# Swapping side chains on a minibinder for a MaoC-like protein

The starting design is a 64-residue minibinder that lays two helices against its target and pairs one strand with the edge of a target sheet. The target is a MaoC-like domain-containing protein from an Alphaproteobacteria bacterium. All structures and effects on binding described here are computed, not measured.

Target sequence: MTLNEGFPEELPPLSWTLTQEQINAYAEVAGASDPIHIDPEFAKETPLGGTIGQGFLLFAVMTEQITRGLDHPESWLSDGVLDVRFRAPARPGDRLTMRAVRTVLNQDSSGDAATYEVWCEGPDGQRLIDGTTNIPVGAFD

Starting design: MKTLAERTEERLADRDPFLARAILNLAEQMRKEGRVRYEVDGDEEEAEISVDPPADSRVTFRRR

Folding the sequences together gives this model.
């Protein structure tokens, strides 16, 4: 198998609708229970005007999109790098899409095998999160 | 004491398989790294997954 076969030019997009139930469930298991996430009455009185999703909830979905998209995700799971910026919050009801496109493919048998630009699109195409991920050489040895 | 992965499987796998799978994937990666780091205006910080990153912050997940 060549490196190109294991690292598609575009990873399959991953879309879902963020819900308040999901935000509450994430808080329950991960402990991220600041009132801005889980208390609609509190959040309504802030400049945000309502609750927002946890950044690490979205980050988790981004990692899942990457894992699903790689034919051989083992090196990504063990030694991968994900380096992103949180640009804007996601809100209950938003249809979100995780996207990734390859920007570098290395033929080297060591170091990083691929680099992807990764981002989360909100309902109007706004990038809520964007950055890069590096996938080290692995399962071809 | 239960881990993030154990809590997610027990409490969320049937309720929301999509969200549960995403959290389990992150938990698998964190097991090897232990922590998530992020930068605010170039200053590196280290945070638990239970602490949301600041607005317009940069988060880097990598080995130490």
């Amino acid at each position: 198998m060549t490196l190109n076969e294991g690292f598609p030019e575009e990873l399959p997009p991953l879309s879902w609708t963020l819900t308040q139930e999901q935000i509450n469930a994430y808080a329950e298991v991960a402990g991220a229970s600041d009132p801005i996430h889980i208390d609609p009455e509190f959040a309504k009185e802030t400049p945000l005007g309502g609750t927002i999703g946890q950044g690490f909830l979205l980050f988790a979905v981004m990692t899942e999109q990457i894992t699903r998209g790689l034919d051989h995700p083992e090196s990504w799971l063990s030694d991968g790098v994900l380096d992103v910026r949180f640009r804007a919050p996601a809100r209950p009801g938003d249809r979100l899409t995780m996207r990734a496109v390859r920007t570098v493919l290395n033929q080297d048998s060591s170091g990083d095998a691929a680099t992807y630009e990764v981002w989360c699109e909100g309902p109007d195409g706004q990038r809520l999160i964007d950055g890069t991920t590096n996938i080290p050489v692995g399962a071809f040895d | 004491m239960k881990t993030l992965a154990e809590r997610t499987e027990e409490r969320l796998a049937d309720r929301d398989p999509f969200l549960a799978r995403a959290i389990l994937n992150l938990a698998e990666q964190m097991r090897k790294e232990g922590r998530v780091r992020y930068e605010v205006d170039g200053d590196e910080e280290e945070a638990e997954i239970s602490v949301d990153p600041p607005a317009d912050s940069r988060v880097t997940f990598r080995r130490r």

The binder's first helix rests on the target's Ala25, Glu28 and Val29. Its second runs along the target's Ala60, Val61, Thr63 and Glu64, and its third strand hydrogen-bonds to the backbone of the target's Leu82, Val84 and Phe86. Each design below is made from, and compared with, the best one so far, called the template. Swapped residues always belong to the binder.

## Ala22 to Arg, Asn25 to Tyr, Arg63 to Tyr

In the second helix, Ala22 sits against the target's Ala60 and Val61, and Asn25 hydrogen-bonds to its Thr63 and Thr67. Loop residue Arg63 bonds to the backbone of its Ser78. What do these three swaps do?

The design ranks far lower. Arg22 gains a salt bridge to the target's Glu64, but neither tyrosine keeps its predecessor's hydrogen bonds, and binder Phe18 leaves the target's Leu14 and Trp16. Bulk may crowd the helix, though no single swap can be blamed.

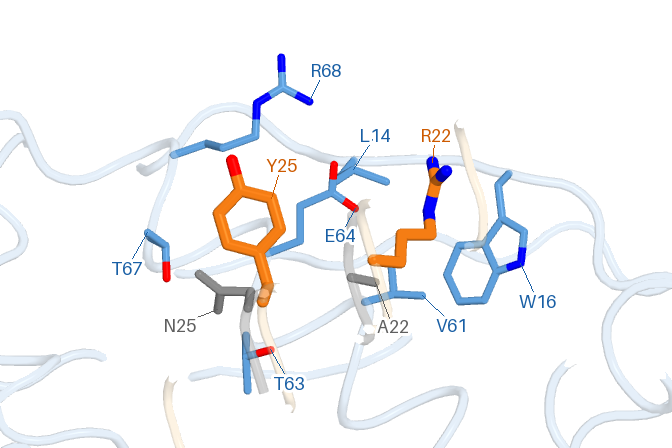
Asn25 to Tyr and Ala22 to Arg near the target's Val61, Thr63, Glu64 and Thr67, with old side chains gray, new ones orange and target residues blue. The close-ups each come from a single predicted structure, whose polar contacts are dashed; only those that persist from model to model count as bonds in the text.

## Arg11 to Phe

Arg11, in the first helix, lies on the target's Glu28 and Val29 and forms a salt bridge with Glu28. How does an aromatic ring compare?

It is predicted to be tolerated, and the template stays. Phe11 covers the same residues plus the target's Ala25, so packing may make up for the lost charge.

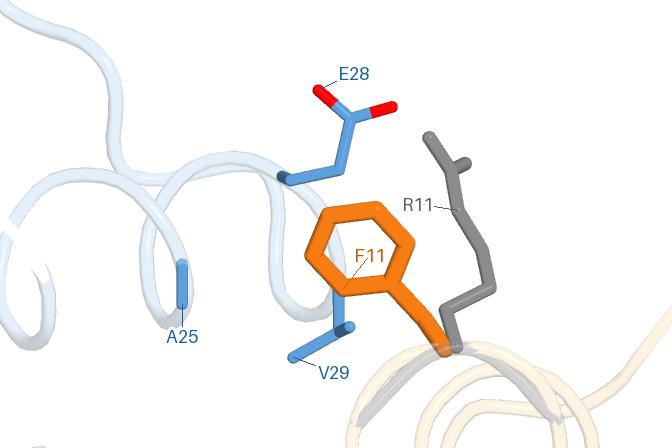
Arg11 to Phe beside the target's Ala25, Glu28 and Val29.

## Val59 to Leu

From the third strand, Val59 contacts the target's Phe56, Phe59 and Phe86 and pairs with the backbone of its Val84. What does an extra carbon change?

The ranking barely moves, so valine remains. Leu59 makes the same contacts, suggesting that this aromatic patch accepts either side chain.

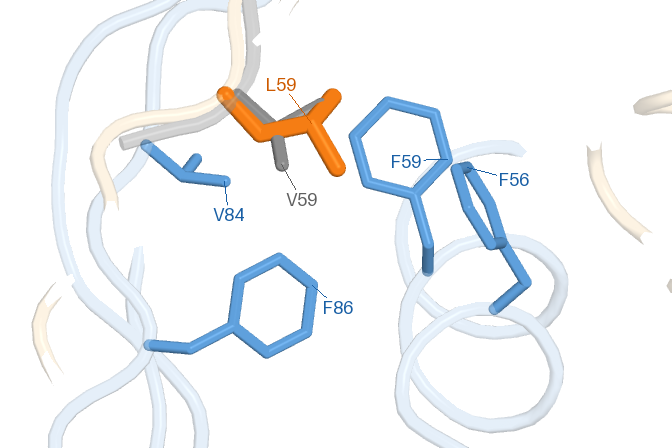
Val59 to Leu among the target's Phe56, Phe59, Val84 and Phe86.

## Leu12 to Val, Ala22 to Tyr, Asn25 to Asp

Leu12, in the first helix, touches the target's Ala25. Ala22 faces its Ala60 and Val61, and Asn25 bonds to its Thr63 and Thr67. How does this combination fare?

It is much less likely to bind, by the model, which cannot place it reliably. Tyrosine may be too large, or aspartate may repel the target's Glu64, but the effects cannot be separated.

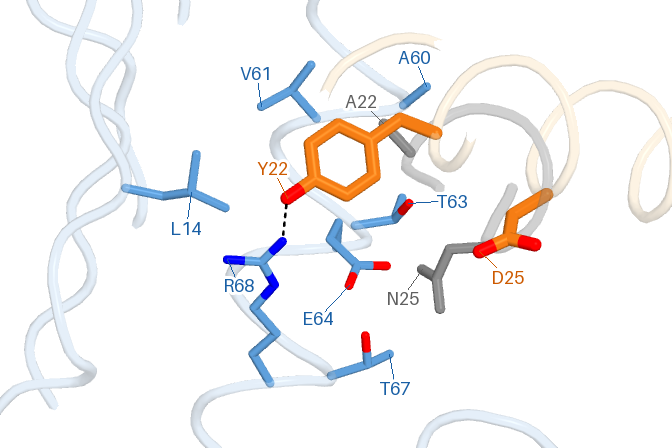
Ala22 to Tyr and Asn25 to Asp by the target's Ala60, Val61, Thr63, Glu64 and Thr67.

## Leu19 to Phe, Ser57 to Val, Val59 to Ile

Leu19, in the second helix, meets the target's Gln22 and Leu57. Ser57 and Val59 pair with the backbone of its Phe86 and Val84, respectively. What follows when all three change?

The design underperforms in silico. Phe19 adds contact with the target's Tyr26, but the binder shifts: Val57 now pairs with the target's Val84, and Ile59 with its Leu82. This two-residue slip may explain the loss.

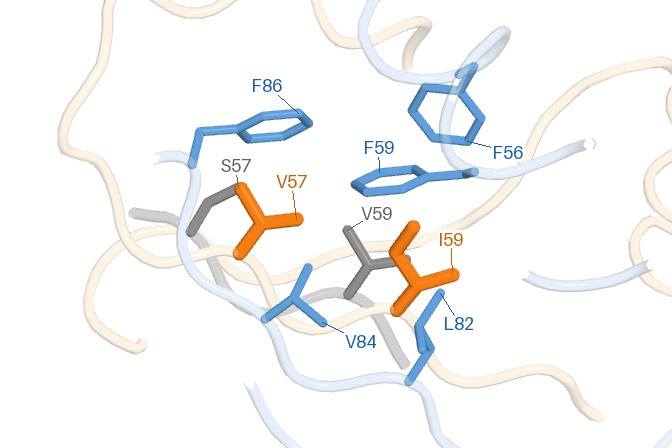
Val59 to Ile and Ser57 to Val along the target's Leu82, Val84 and Phe86, with the old binder laid onto the new pose.

## Leu4 to Phe, Arg11 to Lys, Phe61 to Ser

In the first helix, Leu4 covers the target's Val29 and Ala30, and Arg11 bridges to its Glu28. Strand residue Phe61 leans on its Phe59. What is the combined effect?

These swaps are expected to reduce affinity. Phe4 and Lys11 preserve the old contacts, while Ser61 keeps its backbone pairing but no longer reaches the target's Phe59. The missing ring is a plausible, unproven cause.

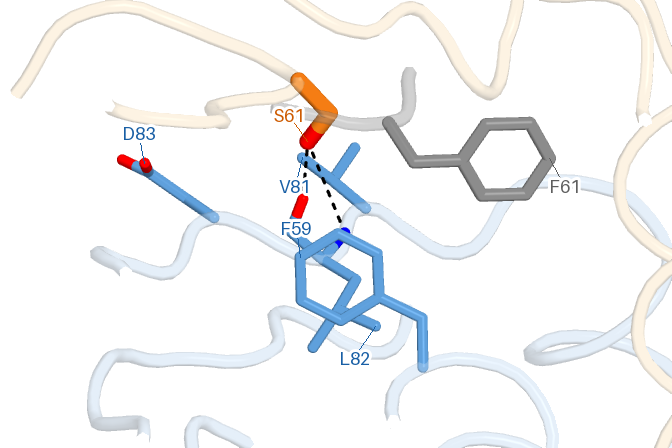
Phe61 to Ser near the target's Phe59, Val81, Leu82 and Asp83.

## Thr8 to Asn

Thr8, in the first helix, only grazes the target's Val29. Does its identity matter?

The swap is predicted to be severely damaging, and no dependable pose emerges. So faint a contact does not explain this; threonine may help hold the helix in place.

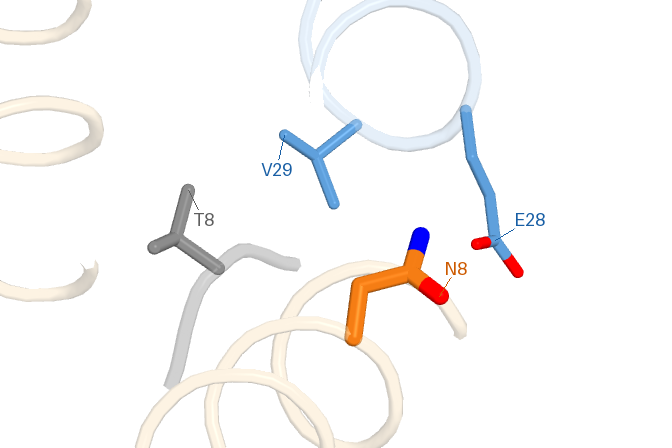
Thr8 to Asn near the target's Glu28 and Val29, with the variant laid onto the earlier design's pose.

## Arg11 to Leu

Arg11 offers both a charge to the target's Glu28 and packing to its Val29. What happens with a purely aliphatic side chain?

The design ranks about level, and arginine stays. Leu11 touches only the target's Val29. As with phenylalanine, this salt bridge appears dispensable.

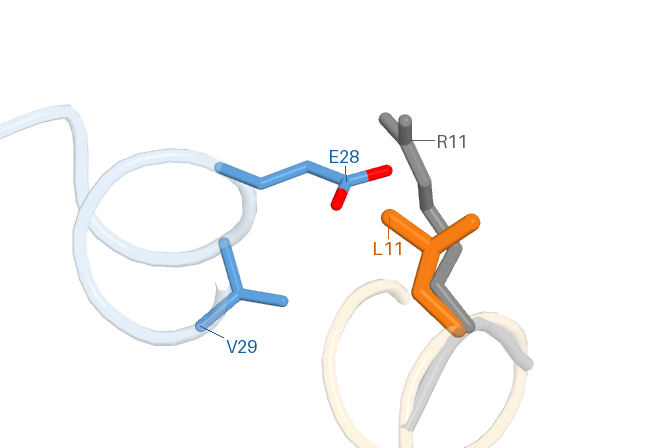
Arg11 to Leu beside the target's Glu28 and Val29.

## Arg21 to Met

Arg21, in the second helix, forms a salt bridge with the target's Glu64 but lies near its positive Arg68. What does removing the charge do?

Predicted affinity is essentially unchanged, and the template stands. Met21 still lies against the target's Glu64. Losing an attraction and a repulsion together may cancel out.

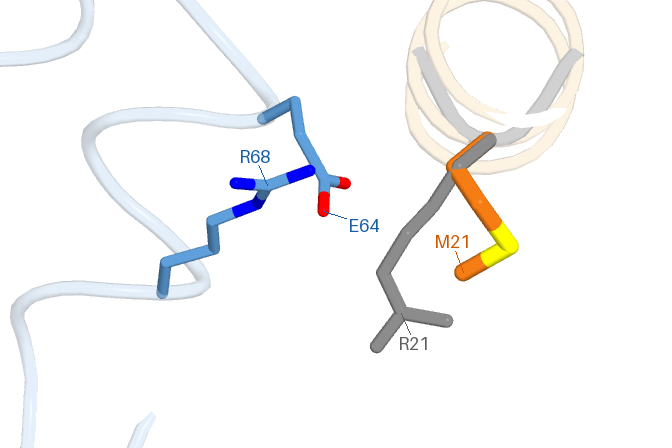
Arg21 to Met near the target's Glu64 and Arg68.

## Thr60 to Tyr

Thr60, in the third strand, touches and hydrogen-bonds to the target's Asp83. How does a larger hydroxyl-bearing residue do?

This design outperforms the template in silico and replaces it. Tyr60 rests on the target's Asp83 without the hydrogen bond. Binder Arg35 gains a bond to the target's Gly80 backbone and Phe61 reaches its Trp76, so the benefit may be indirect.

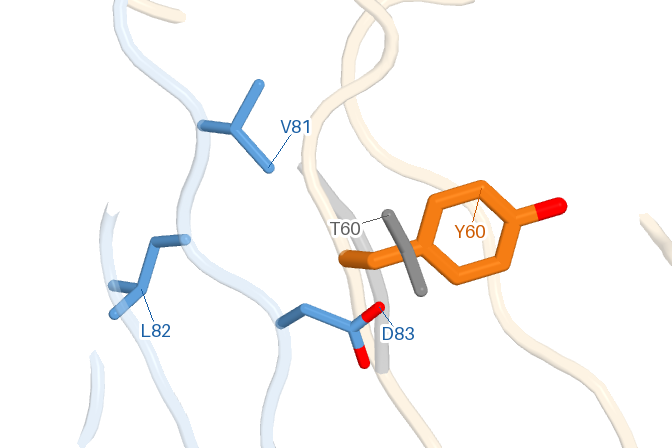
Thr60 to Tyr by the target's Val81, Leu82 and Asp83.

## Val36 to Ile

In the new template, Val36 of the first strand just brushes the target's Phe56. Does a longer reach make a difference?

The model finds little, and valine is retained. Ile36 does settle against that ring, but the added contact seems too small to count.

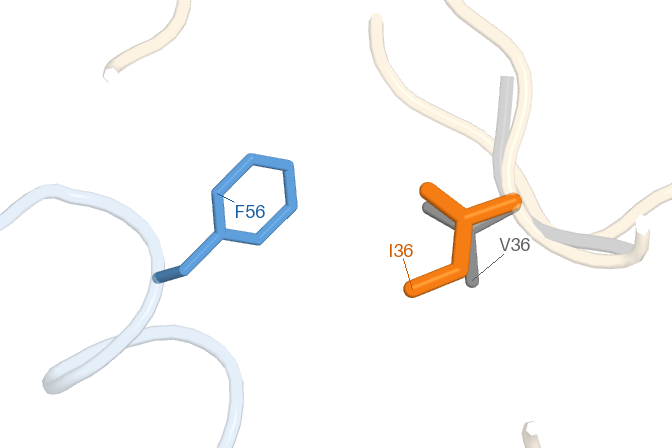
Val36 to Ile next to the target's Phe56.

## Thr8 to Arg

Thr8 still sits at the fringe of the target's Val29. What does a long, positive side chain do here?

The design ranks lower. Arg8 scarcely meets the target's Glu28 and Val29, while binder Leu4 and Arg7 lose contacts around Val29. Together with the asparagine result, this suggests that larger polar residues unseat the first helix.

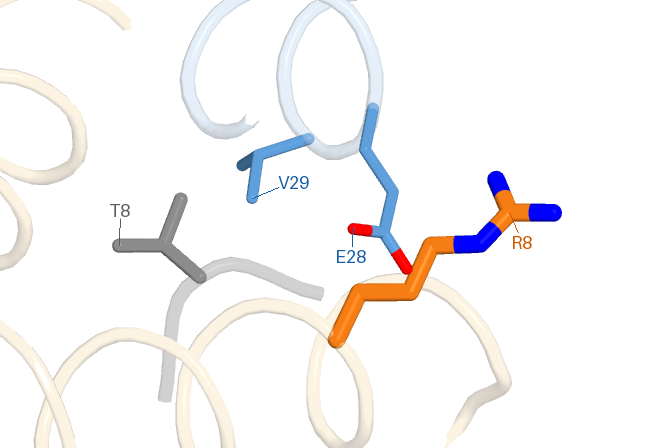
Thr8 to Arg near the target's Glu28 and Val29, with the old binder laid onto the new pose.

## Ile49 to Pro

Loop residue Ile49 lies against the target's Tyr26 and Phe56. How does proline compare?

It is predicted to be advantageous and joins the template. Pro49 contacts the target's Ala30 instead, binder Ser50 gains a backbone hydrogen bond to Ala30, and binder Met30 reaches the target's Phe56. Proline's restricted backbone may shape the loop for that bond.

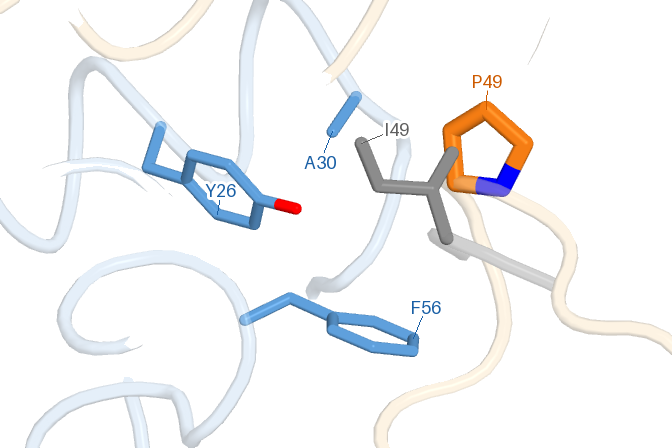
Ile49 to Pro among the target's Tyr26, Ala30 and Phe56.

## Ser50 to Gly

Ser50 now bonds to the backbone of the target's Ala30 and touches its Gly31. Is the side chain needed?

Its removal is predicted to be tolerated, though serine stays. Gly50 loses the packing but keeps the backbone bond, which is probably what matters.

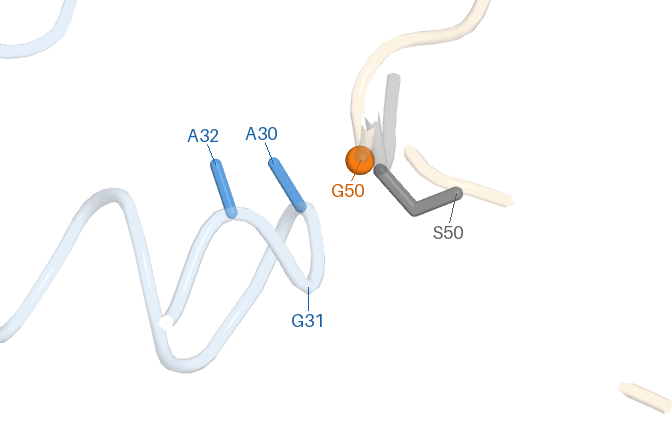
Ser50 to Gly beside the target's Ala30, Gly31 and Ala32.

## Asp52 to Ser, Arg58 to Asn, Phe61 to Trp

Loop residue Asp52 hydrogen-bonds to the backbone of the target's Gly55 and Phe56. Arg58 forms a salt bridge with its Asp83, and Phe61 nestles among its Phe59, Trp76, Val81 and Leu82. What do the swaps do together?

The design is less likely to bind, by the model. The binder moves, Ser52 barely reaches the target, and Asn58 and Trp61 make no lasting contact. The strand seems to disengage, though the responsible swap is unknown.

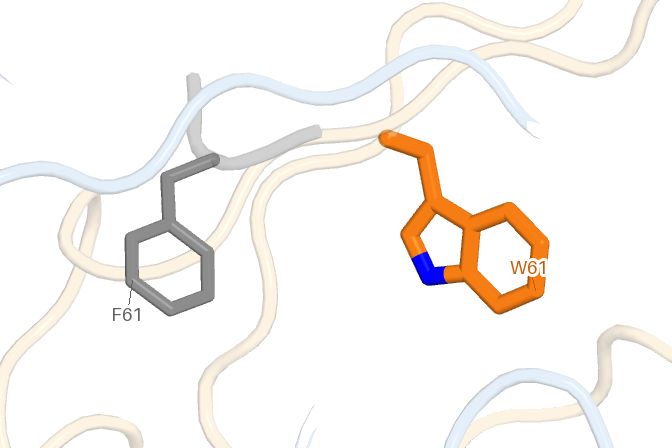
Phe61 to Trp, with the old binder laid onto the new pose and no target residue close enough to draw.

## Asp52 to Phe

Besides its hydrogen bonds, Asp52 touches the target's Gln54. What if it alone changes, to a hydrophobic ring?

The swap is expected to reduce affinity. Phe52 finds the target's Ile36, His37 and Ile52, but the aspartate's bonds vanish, as does the backbone bond from binder Ser50. The packing apparently cannot replace these polar anchors.

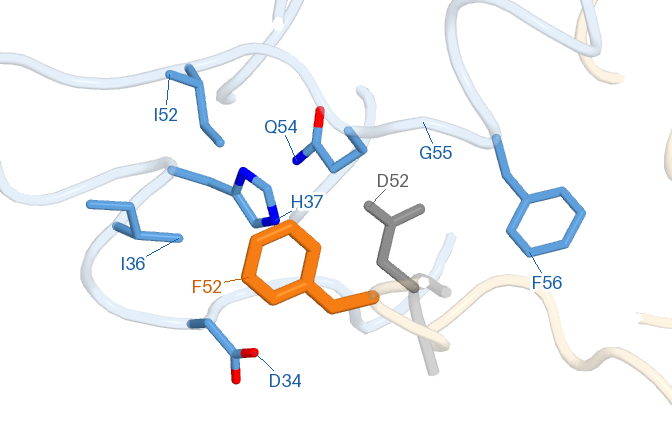
Asp52 to Phe near the target's Ile36, His37, Ile52, Gln54, Gly55 and Phe56.

## Ser57 to Arg

Ser57 pairs with the target's Phe86 through its backbone. Does the side chain play a part?

With arginine, the design ranks far lower. The backbone bond survives, and the contacts offer no clear explanation. Bulk, or charge near the target's Arg85, might be responsible.

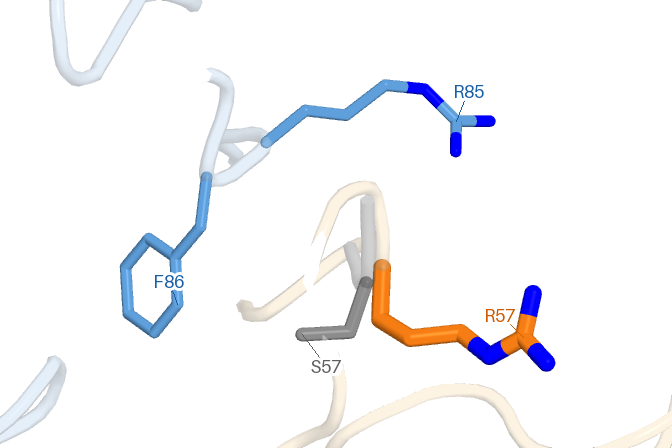
Ser57 to Arg beside the target's Arg85 and Phe86.

## Ala55 to Val, Arg58 to Tyr, Val59 to Ile

Loop residue Ala55 skims the target's Phe86, Arg58 bridges to its Asp83, and Val59 sits among its phenylalanines. How do these replacements fare?

They underperform in silico. The binder is displaced, Val55 and Tyr58 hold no consistent contact, and Ile59 only grazes the target's Phe56. Lost strand pairing is a likely reason, although no swap is isolated.

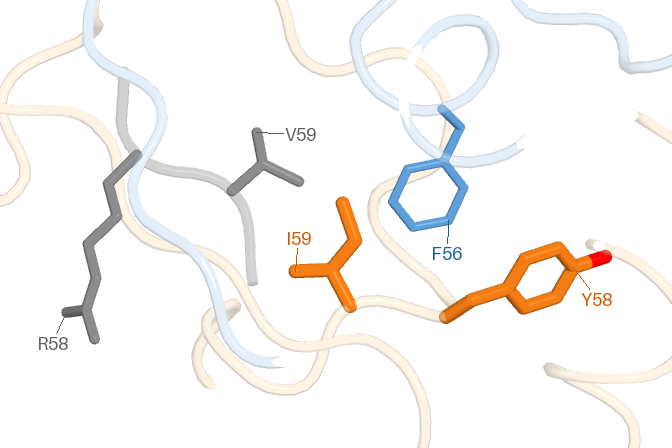
Val59 to Ile and Arg58 to Tyr with the target's Phe56, the old binder laid onto the new pose.

## Gln29 to Met, Val51 to Ala, Tyr60 to Thr

Gln29, in the second helix, touches the target's Leu77 and bonds to its backbone. Loop residue Val51 barely meets its Phe56, and Tyr60 rests on its Asp83. What results from this set, which restores the original threonine?

The design is more likely to bind, by the model, and becomes the template. Met29 lies among the target's Phe59, Thr63, Trp76 and Leu77, Ala51 contacts its Phe56, and Thr60 stays on its Asp83. Methionine plausibly suits that largely hydrophobic hollow, but the credit belongs to the set.

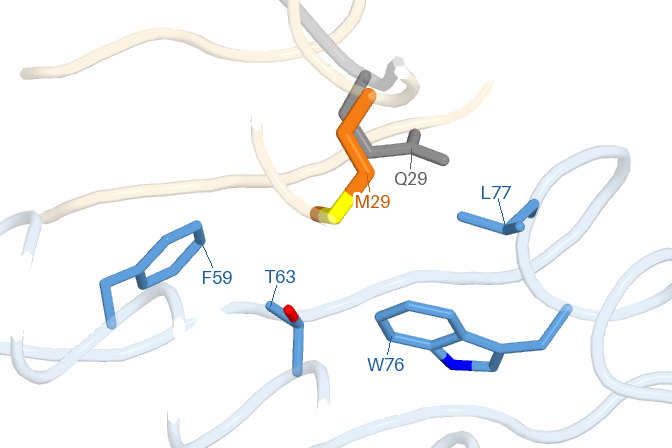
Gln29 to Met among the target's Phe59, Thr63, Trp76 and Leu77.

## The resulting design

That last design is the best overall. It carries Gln29 to Met, Ile49 to Pro and Val51 to Ala, ranks far higher than the start, and has a confidently predicted interface.

Final sequence: MKTLAERTEERLADRDPFLARAILNLAEMMRKEGRVRYEVDGDEEEAEPSADPPADSRVTFRRR

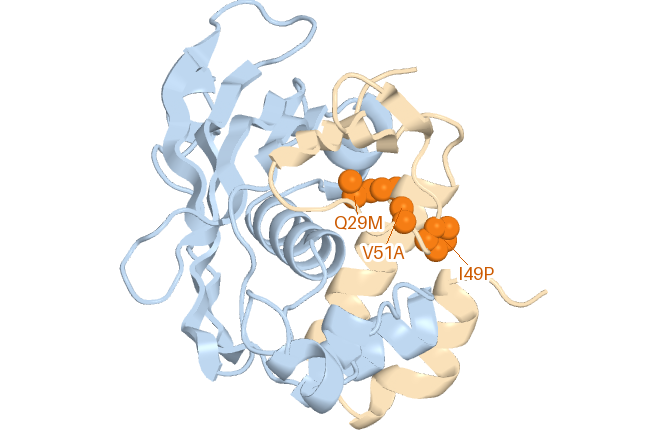
The final complex, with the target pale blue, the binder pale orange and side chains that differ from the start as orange spheres.

## What this target wants

The predictions favor hydrophobic cover for the target's Phe56, Phe59, Trp76 and Leu77, supplied by binder Leu26, Met29, Met30, Val59 and Phe61. They also favor a strand paired in register with the target's Leu82, Val84 and Phe86, with a small serine at binder position 57 and valine or leucine at 59.

In the binder's loop, they favor proline at 49, a backbone bond from 50 to the target's Ala30, and polar Asp52, which ends up hydrogen-bonded to the target's His37. Thr8 is best kept. So, more tentatively, are small Ala22, hydrogen-bonding Asn25 and positive Arg58, which were changed only in combinations. Binder positions 11 and 21 tolerate hydrophobic side chains in place of their salt bridges.

The swaps to avoid, by the model, are asparagine or arginine at 8, phenylalanine at 52, arginine at 57, and combinations that crowd the second helix or pull the strand out of its pairing.